A helical minibinder against a UPF0033 domain-containing protein

The starting design was a 78-residue, three-helix minibinder that sat over an exposed loop and the following helix of its target, a UPF0033 domain-containing protein from Candidatus Portnoybacteria. Binding was never measured; all structures and outcomes here are computed predictions.

Target sequence: MDPEIIKLNLEGEICPYTLITAIKKSEEIEKDLRAGKKILEILVDHPPVVDNFPTEFQSRGYQVEVKKLGPAKWQVIIKK

Starting binder sequence: SSRYYRIQREIEVEEYRKLKGKLSDEEIAEEIIRKVERAFAEELKKYYKELGDPKKGRKIFRKFYFKMLLKFIKEELN

Backbone model:
């Protein structure tokens, strides 16, 4: 069974509002994230996300993948 | 799109350059936060409400930003 992908588009928003918003969303769906029923997928447009999101979410026990999709476009994937 | 990030970064670099040697890194980070709050006042007002009540949202935002700024100063500008 494939997990449901929850998408959050935070392009155009400033730091650290992007990170804080992602944390709040992860808390809203935490049960499903930790059960592997959902994956949180976040779009952002600034480079500091490469370090800040892994640091925060790995400390919370998640796997984190950061993909550069193009100039000024990053995808962060958060899952169990 | 990323125009706001570029403006934010410019404030951070300019304030550090101006205040280095005059204030501690912590004091510089606080001044940067104050300038960013002025530069993005309308955007942040909305964000603070979305993060909870405006006072709690501001406290959360400043806490995370201060930590990020100290790391940026130590790793990129120092």

Binder helix 1 placed Tyr5 against target His46, Pro47 and Pro48, while its Gln8 hydrogen-bonded to the backbone of target Cys15. Helix 2 brought binder Tyr47, Glu50 and Leu51 around target Tyr17, and helix 3 covered target Pro16 and Ile20 with hydrophobic side chains. Each mutant was made from the baseline, the best design up to then. All substitutions were in the binder, and residues below are the binder's unless assigned to the target.

1. Phe64 to Met and Tyr65 to Phe, both in helix 3, were together superior by the score and became the baseline. Met64 kept target Pro16 and Ile20 and exchanged target Ile23 for Leu19, while Phe65 stayed on target Pro16. A flexible chain beside a less polar ring may have suited this hydrophobic patch, although Gln8 lost its hydrogen bond.

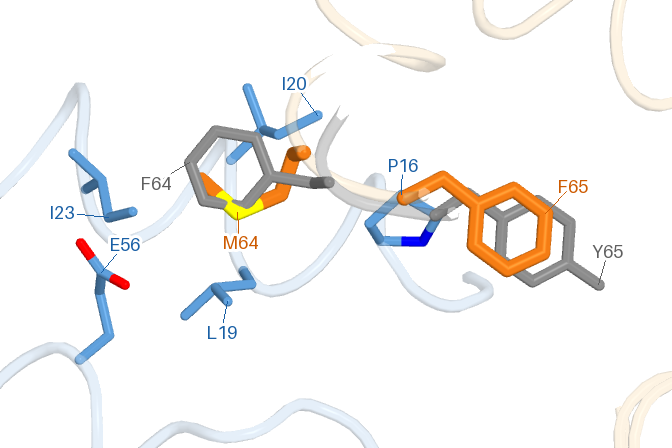
Phe64 to Met and Tyr65 to Phe near target Pro16, Leu19, Ile20 and Ile23, with old side chains gray, new ones orange and target residues blue. Here and below, any dashes link polar atoms that lie close in one sampled model; only those that persist from model to model count as bonds in the text.

2. With Arg9 to Ile and Leu51 to Ile, the design was much less likely to bind, by the model. Arg9 had been peripheral, whereas Leu51 had rested on target Tyr17 and Ile20. The mutant could not be placed reliably, so a poor fit of the β-branched isoleucine there is only a possibility.

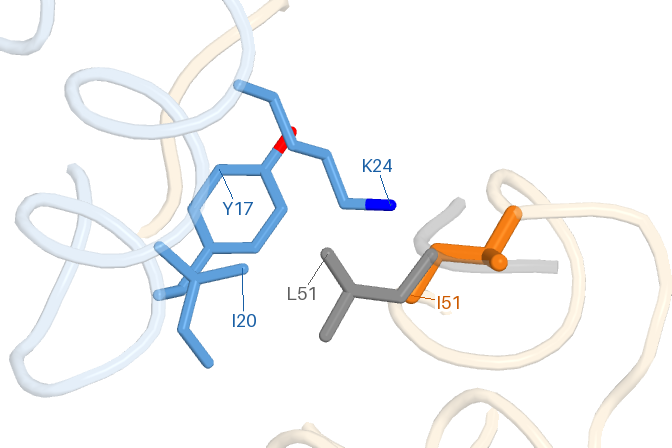
Leu51 to Ile, overlaid on the baseline pose, beside target Tyr17, Ile20 and Lys24.

3. Glu43 to Ile and Met68 to Leu were predicted to stabilize the complex, and both were kept. In helix 2, Ile43 grazed target Ile14, where the glutamate had had no lasting partner. Leu68 retained target Asn52 and reached target Leu19, giving up the methionine's other contacts. The Gln8 hydrogen bond also returned, so the benefit may have been partly indirect.

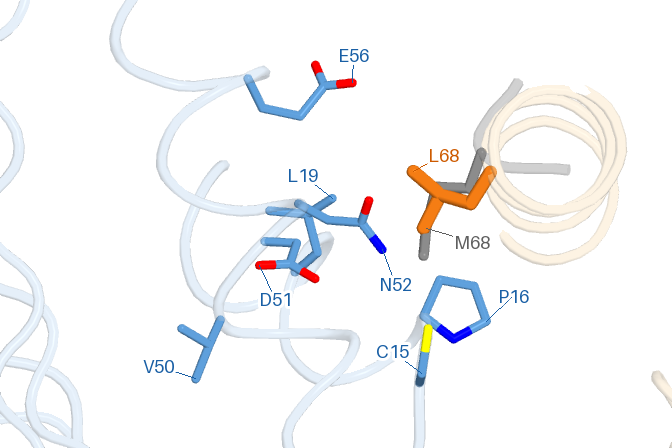
Met68 to Leu among target Cys15, Pro16, Leu19 and Asn52.

4. The mutant combining Tyr47 to Phe, Met64 to Gln and Leu68 to Tyr was far inferior by the score. No dependable binding mode emerged. Tyr47 had hydrogen-bonded to target Glu13 and the backbone of target Ile14, which a phenylalanine side chain cannot do, and the other substitutions added polarity or bulk near target Leu19.

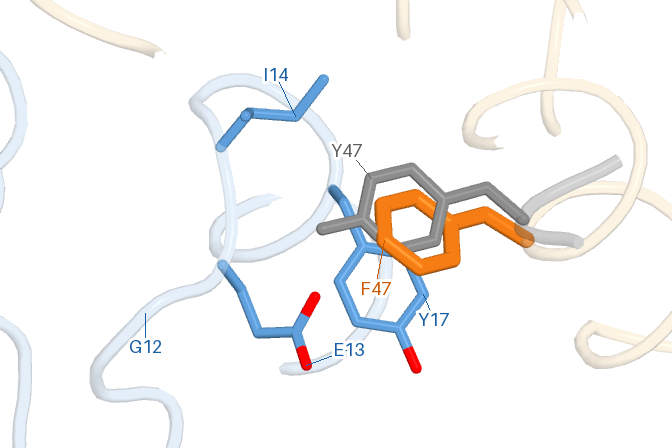
Tyr47 to Phe with target Glu13, Ile14 and Tyr17.

5. Gln8 to Glu with Phe40 to His was predicted to bind much more weakly, and its position on the target was uncertain. Gln8 had bonded to the backbone of target Cys15, and Phe40 had leaned on target Ile14. Glutamate lacks the amide's hydrogen-bond donor and histidine is more polar than phenylalanine, so either could have loosened the hold on this loop.

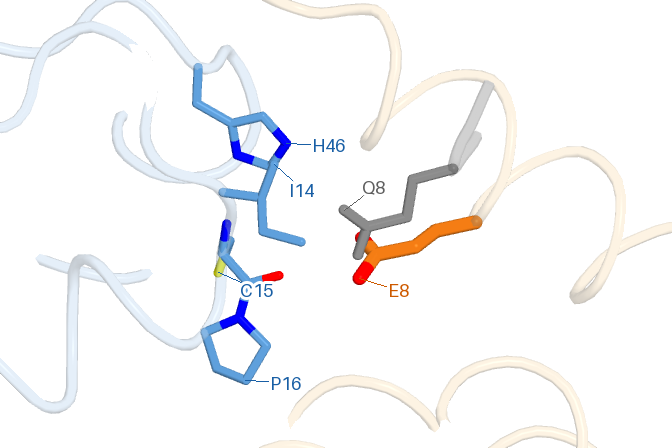
Gln8 to Glu beside target Ile14, Cys15 and His46.

6. Reverting Met64 to Phe and Leu68 to Met left the score essentially unchanged, and the baseline stood. Phe64 added target Ile23 to the contacts methionine had made, while position 68 shifted from target Leu19 and Asn52 to target Cys15. This surface apparently accepted more than one hydrophobic arrangement.

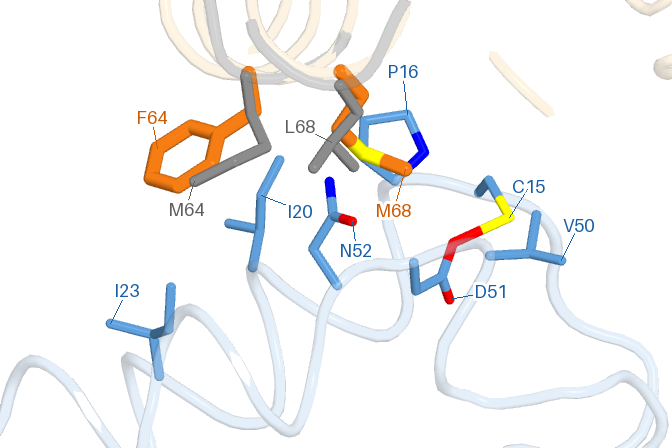
Met64 to Phe and Leu68 to Met near target Cys15, Pro16, Ile23 and Asn52.

7. Leu51 to Tyr and Phe61 to Arg were predicted to destabilize the complex severely. The original pair had enclosed target Tyr17 and Ile20, with Phe61 also covering target Pro16. No convincing placement was found; plausibly this nonpolar surface could not accommodate a buried charge, a larger ring, or both.

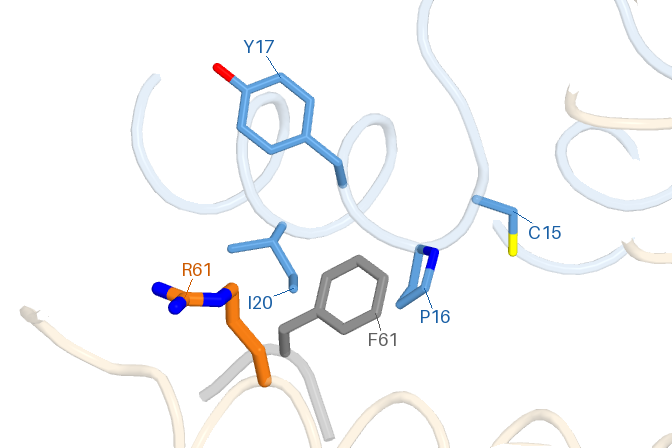
Phe61 to Arg, overlaid on the baseline pose, near target Pro16, Tyr17 and Ile20.

8. Phe65 to Glu and Lys67 to Ile made binding much less likely, by the model, and left the docking unresolved. Phe65 had lain against target Pro16, and Lys67 had formed a salt bridge with target Glu56. The pair thus put charge at a hydrophobic contact and removed it from an ionic one, both probably unfavorable.

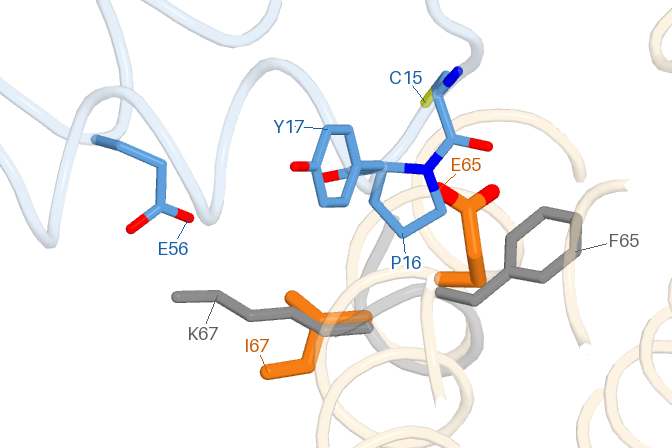
Phe65 to Glu and Lys67 to Ile, overlaid on the baseline pose, with target Pro16 and Glu56.

9. Tyr47 to His with Leu51 to Gln proved markedly inferior by the score. His47 preserved the hydrogen bond to target Glu13 and the contact with target Tyr17, but lost both packing and backbone bonding to target Ile14. Gln51 only brushed target Tyr17 and Lys24 and left target Ile20. New contacts from Leu44 and Phe61 to target Ile14 evidently did not compensate.

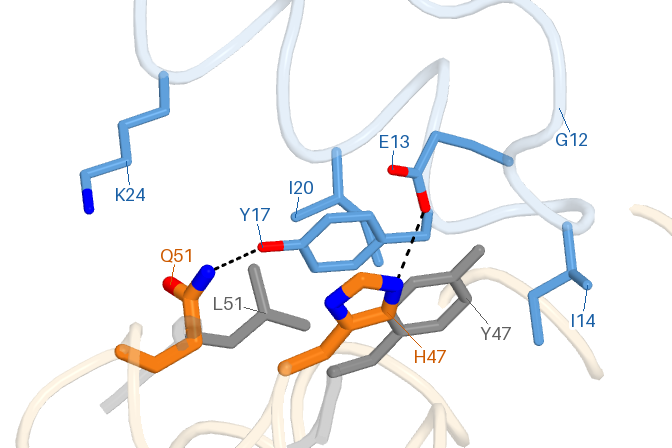
Tyr47 to His and Leu51 to Gln along target Glu13, Ile14, Tyr17 and Ile20.

10. For Ser2 to Lys and Met64 to Glu, the prediction was far weaker binding, with no settled orientation. Ser2 had only skimmed target Asp45, but Met64 had nestled among target Pro16, Leu19 and Ile20. Burying a carboxylate there seems the likelier problem, although the substitutions were not separated.

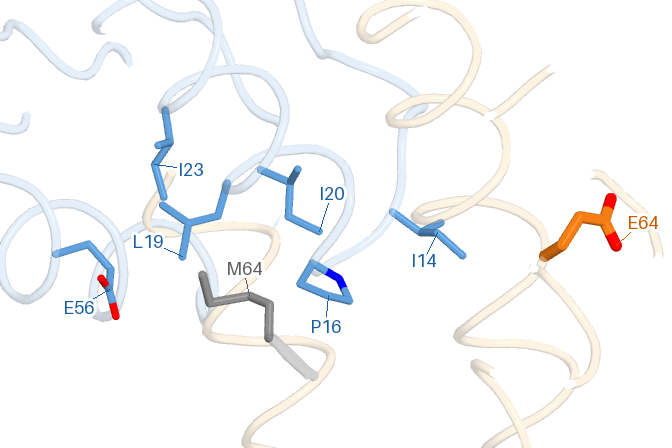
Met64 to Glu, overlaid on the baseline pose, among target Pro16, Leu19 and Ile20.

11. Tyr5 to Leu and Leu51 to Val greatly destabilized the predicted complex, whose geometry became unreliable. Tyr5 had spanned target His46, Pro47 and Pro48, and Leu51 had reached target Tyr17, Ile20 and Lys24. The smaller replacements may have left both patches poorly covered.

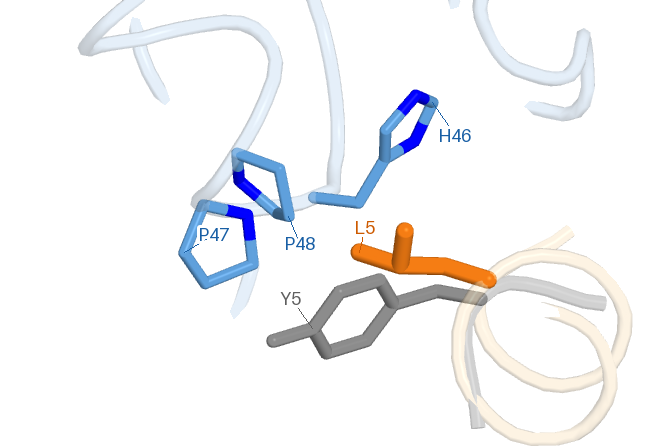
Tyr5 to Leu, overlaid on the baseline pose, against target His46, Pro47 and Pro48.

12. The mutant carrying Ser2 to Arg and Gln8 to Tyr was far less likely to bind, by the model. Its contacts could not be assigned with confidence. Ser2 had made little contact, but a rigid ring would probably struggle to reproduce the bond from Gln8 to the backbone of target Cys15.

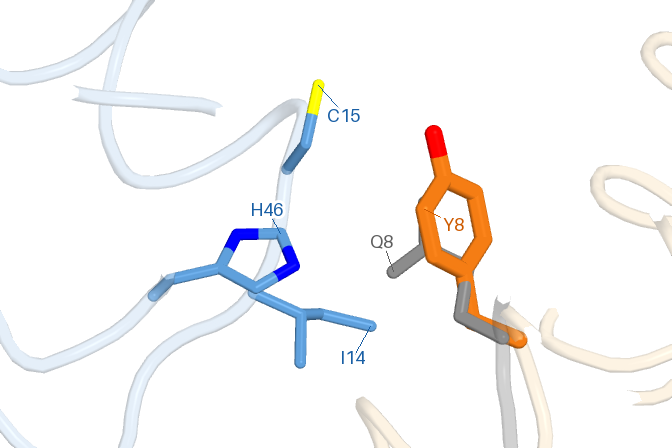
Gln8 to Tyr near target Ile14, Cys15 and His46.

13. Tyr48 to Phe with Met64 to Phe was inferior by a wide margin on the score. Position 48 had no consistent target partner before or after, and Phe64 merely traded target Leu19 for Ile23. The contacts did not explain so large a loss, particularly as Phe64 had been tolerated alongside Met68 in mutant 6.

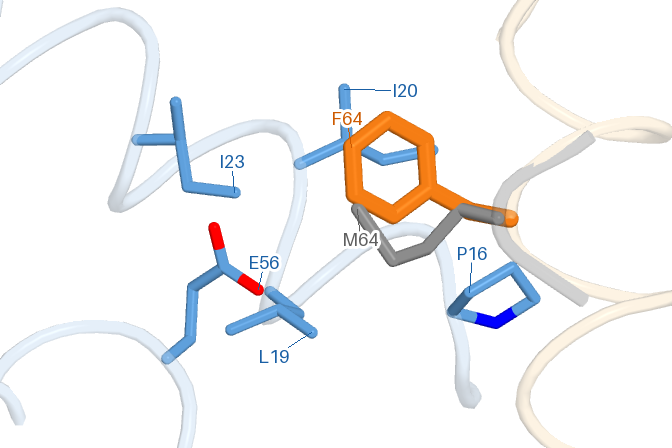
Met64 to Phe with target Pro16, Leu19, Ile20 and Ile23.

14. Arg9 to Met and Glu50 to Asn were predicted to weaken binding sharply, and no trustworthy complex resulted. Arg9 had lightly touched target Pro48, while Glu50 had hydrogen-bonded to target Tyr17. The shorter asparagine may have failed to reach that hydroxyl, though a role for Arg9 could not be excluded.

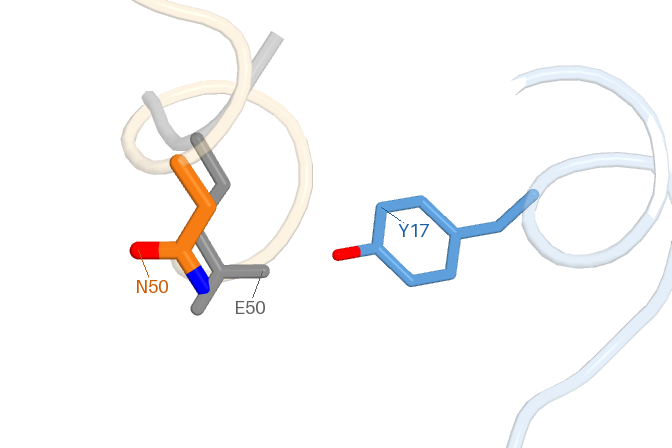
Glu50 to Asn, overlaid on the baseline pose, beside target Tyr17.

15. Tyr47 to Phe and Glu50 to Leu came out far inferior by the score. Phe47 still met target Tyr17 but lost its packing and hydrogen bonds with target Glu13 and Ile14. Leu50 could not replace the glutamate's bond to target Tyr17. This face of helix 2 seemed to need polar tips as well as hydrophobic bulk.

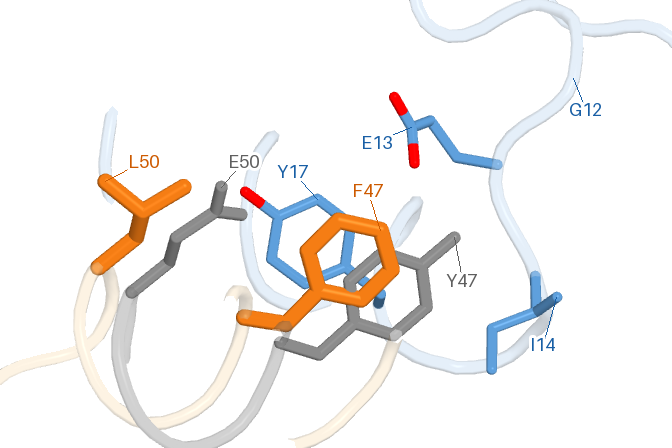
Tyr47 to Phe and Glu50 to Leu beside target Glu13, Ile14 and Tyr17.

16. With Ser2 to Asn and Tyr4 to Asn, the design was predicted to bind more tightly and became the baseline. In the N-terminal loop, where serine had scarcely reached the target, Asn2 lay against target Gly12 and hydrogen-bonded to target Asp45 and the backbone of target Glu13. These bonds may have outweighed the reduced packing of position 4 on target Ile14 and the loss of Leu68's contacts.

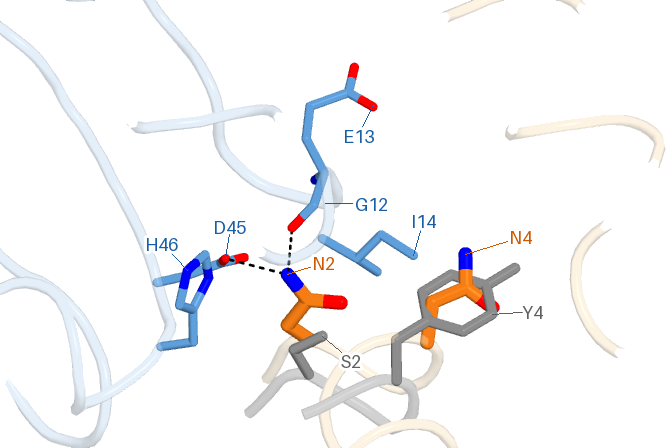
Ser2 to Asn and Tyr4 to Asn near target Gly12, Glu13, Ile14 and Asp45.

17. Glu50 to Phe and Met64 to Leu were predicted to destabilize the complex strongly. Leu64 touched the same target residues as methionine, whereas Phe50 replaced the hydrogen bond to target Tyr17 with simple packing. As in mutants 14 and 15, this suggested that the glutamate's bond mattered, without isolating it.

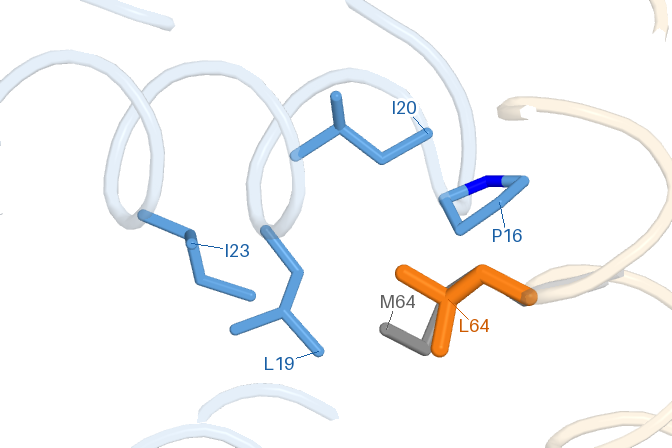
Met64 to Leu among target Pro16, Leu19 and Ile20.

18. Asn2 to Ser, Leu51 to Met and Glu75 to Leu made the design less likely to bind, by the model. Ser2 still touched target Asp45 but lacked the asparagine's hydrogen bonds, and Met51 kept target Tyr17 and Ile20 while losing target Lys24. Leu75 removed a like charge near target Asp51, yet the salt bridge from Lys71 to that aspartate also vanished, perhaps cancelling any relief.

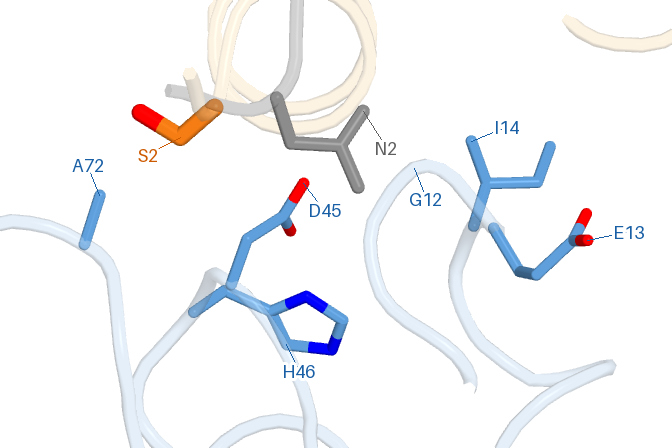
Asn2 to Ser with target Gly12, Glu13 and Asp45.

19. Ile43 to Leu, Lys46 to Arg and Lys67 to Arg were jointly superior by the score and were retained. Positions 43 and 46 had lacked stable contacts in the baseline; now Leu43 settled against target Ile14 and Arg46 formed a salt bridge with target Glu13. Arg67 preserved the bridge to target Glu56. Fuller engagement of the target loop was a plausible source of the gain.

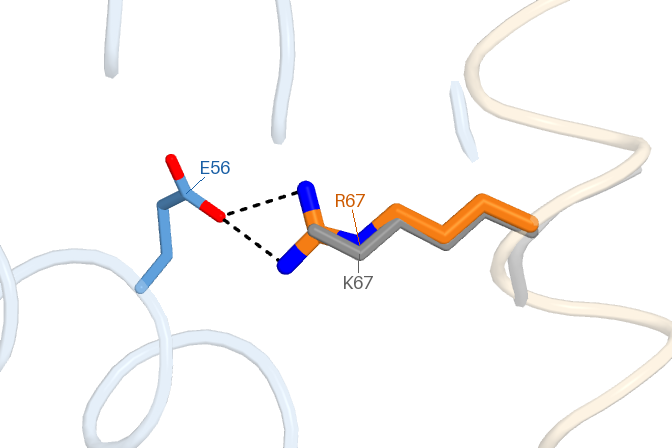
Lys67 to Arg beside target Glu56.

Mutant 19 was the best design overall, far superior to the start by the score and with a confidently predicted interface. It accumulated the substitutions of mutants 1, 3, 16 and 19, with Leu43 superseding Ile43.

Final binder sequence: SNRNYRIQREIEVEEYRKLKGKLSDEEIAEEIIRKVERAFAELLKRYYKELGDPKKGRKIFRKMFFRLLLKFIKEELN

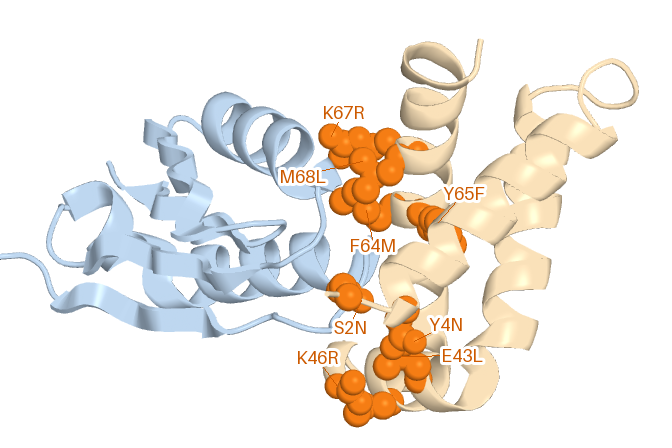
The final complex, with the target pale blue, the binder pale orange and side chains that differ from the start as orange spheres.

Because substitutions always came in groups, preferences at single positions remain inferences. The predictions favored a hydrophobic center over target Pro16, Tyr17, Leu19 and Ile20, supplied by binder Leu51, Ile60, Phe61, Met64, Phe65 and Leu68, with some latitude when positions 64 and 68 changed together. They also favored the ring of Tyr5 over target His46, Pro47 and Pro48, and the aliphatic Leu43 against target Ile14.

Around that center, the model preferred precisely placed polar groups: the amides of Asn2 and Gln8 and the hydroxyl of Tyr47 for the target loop, and the carboxylate of Glu50 for target Tyr17. Basic side chains at binder positions 46, 67 and 71 matched target Glu13, Glu56 and Asp51, respectively. The predictions argued against putting charged or strongly polar residues in the center, reshaping Leu51, or trading these hydrogen bonds for hydrophobic bulk.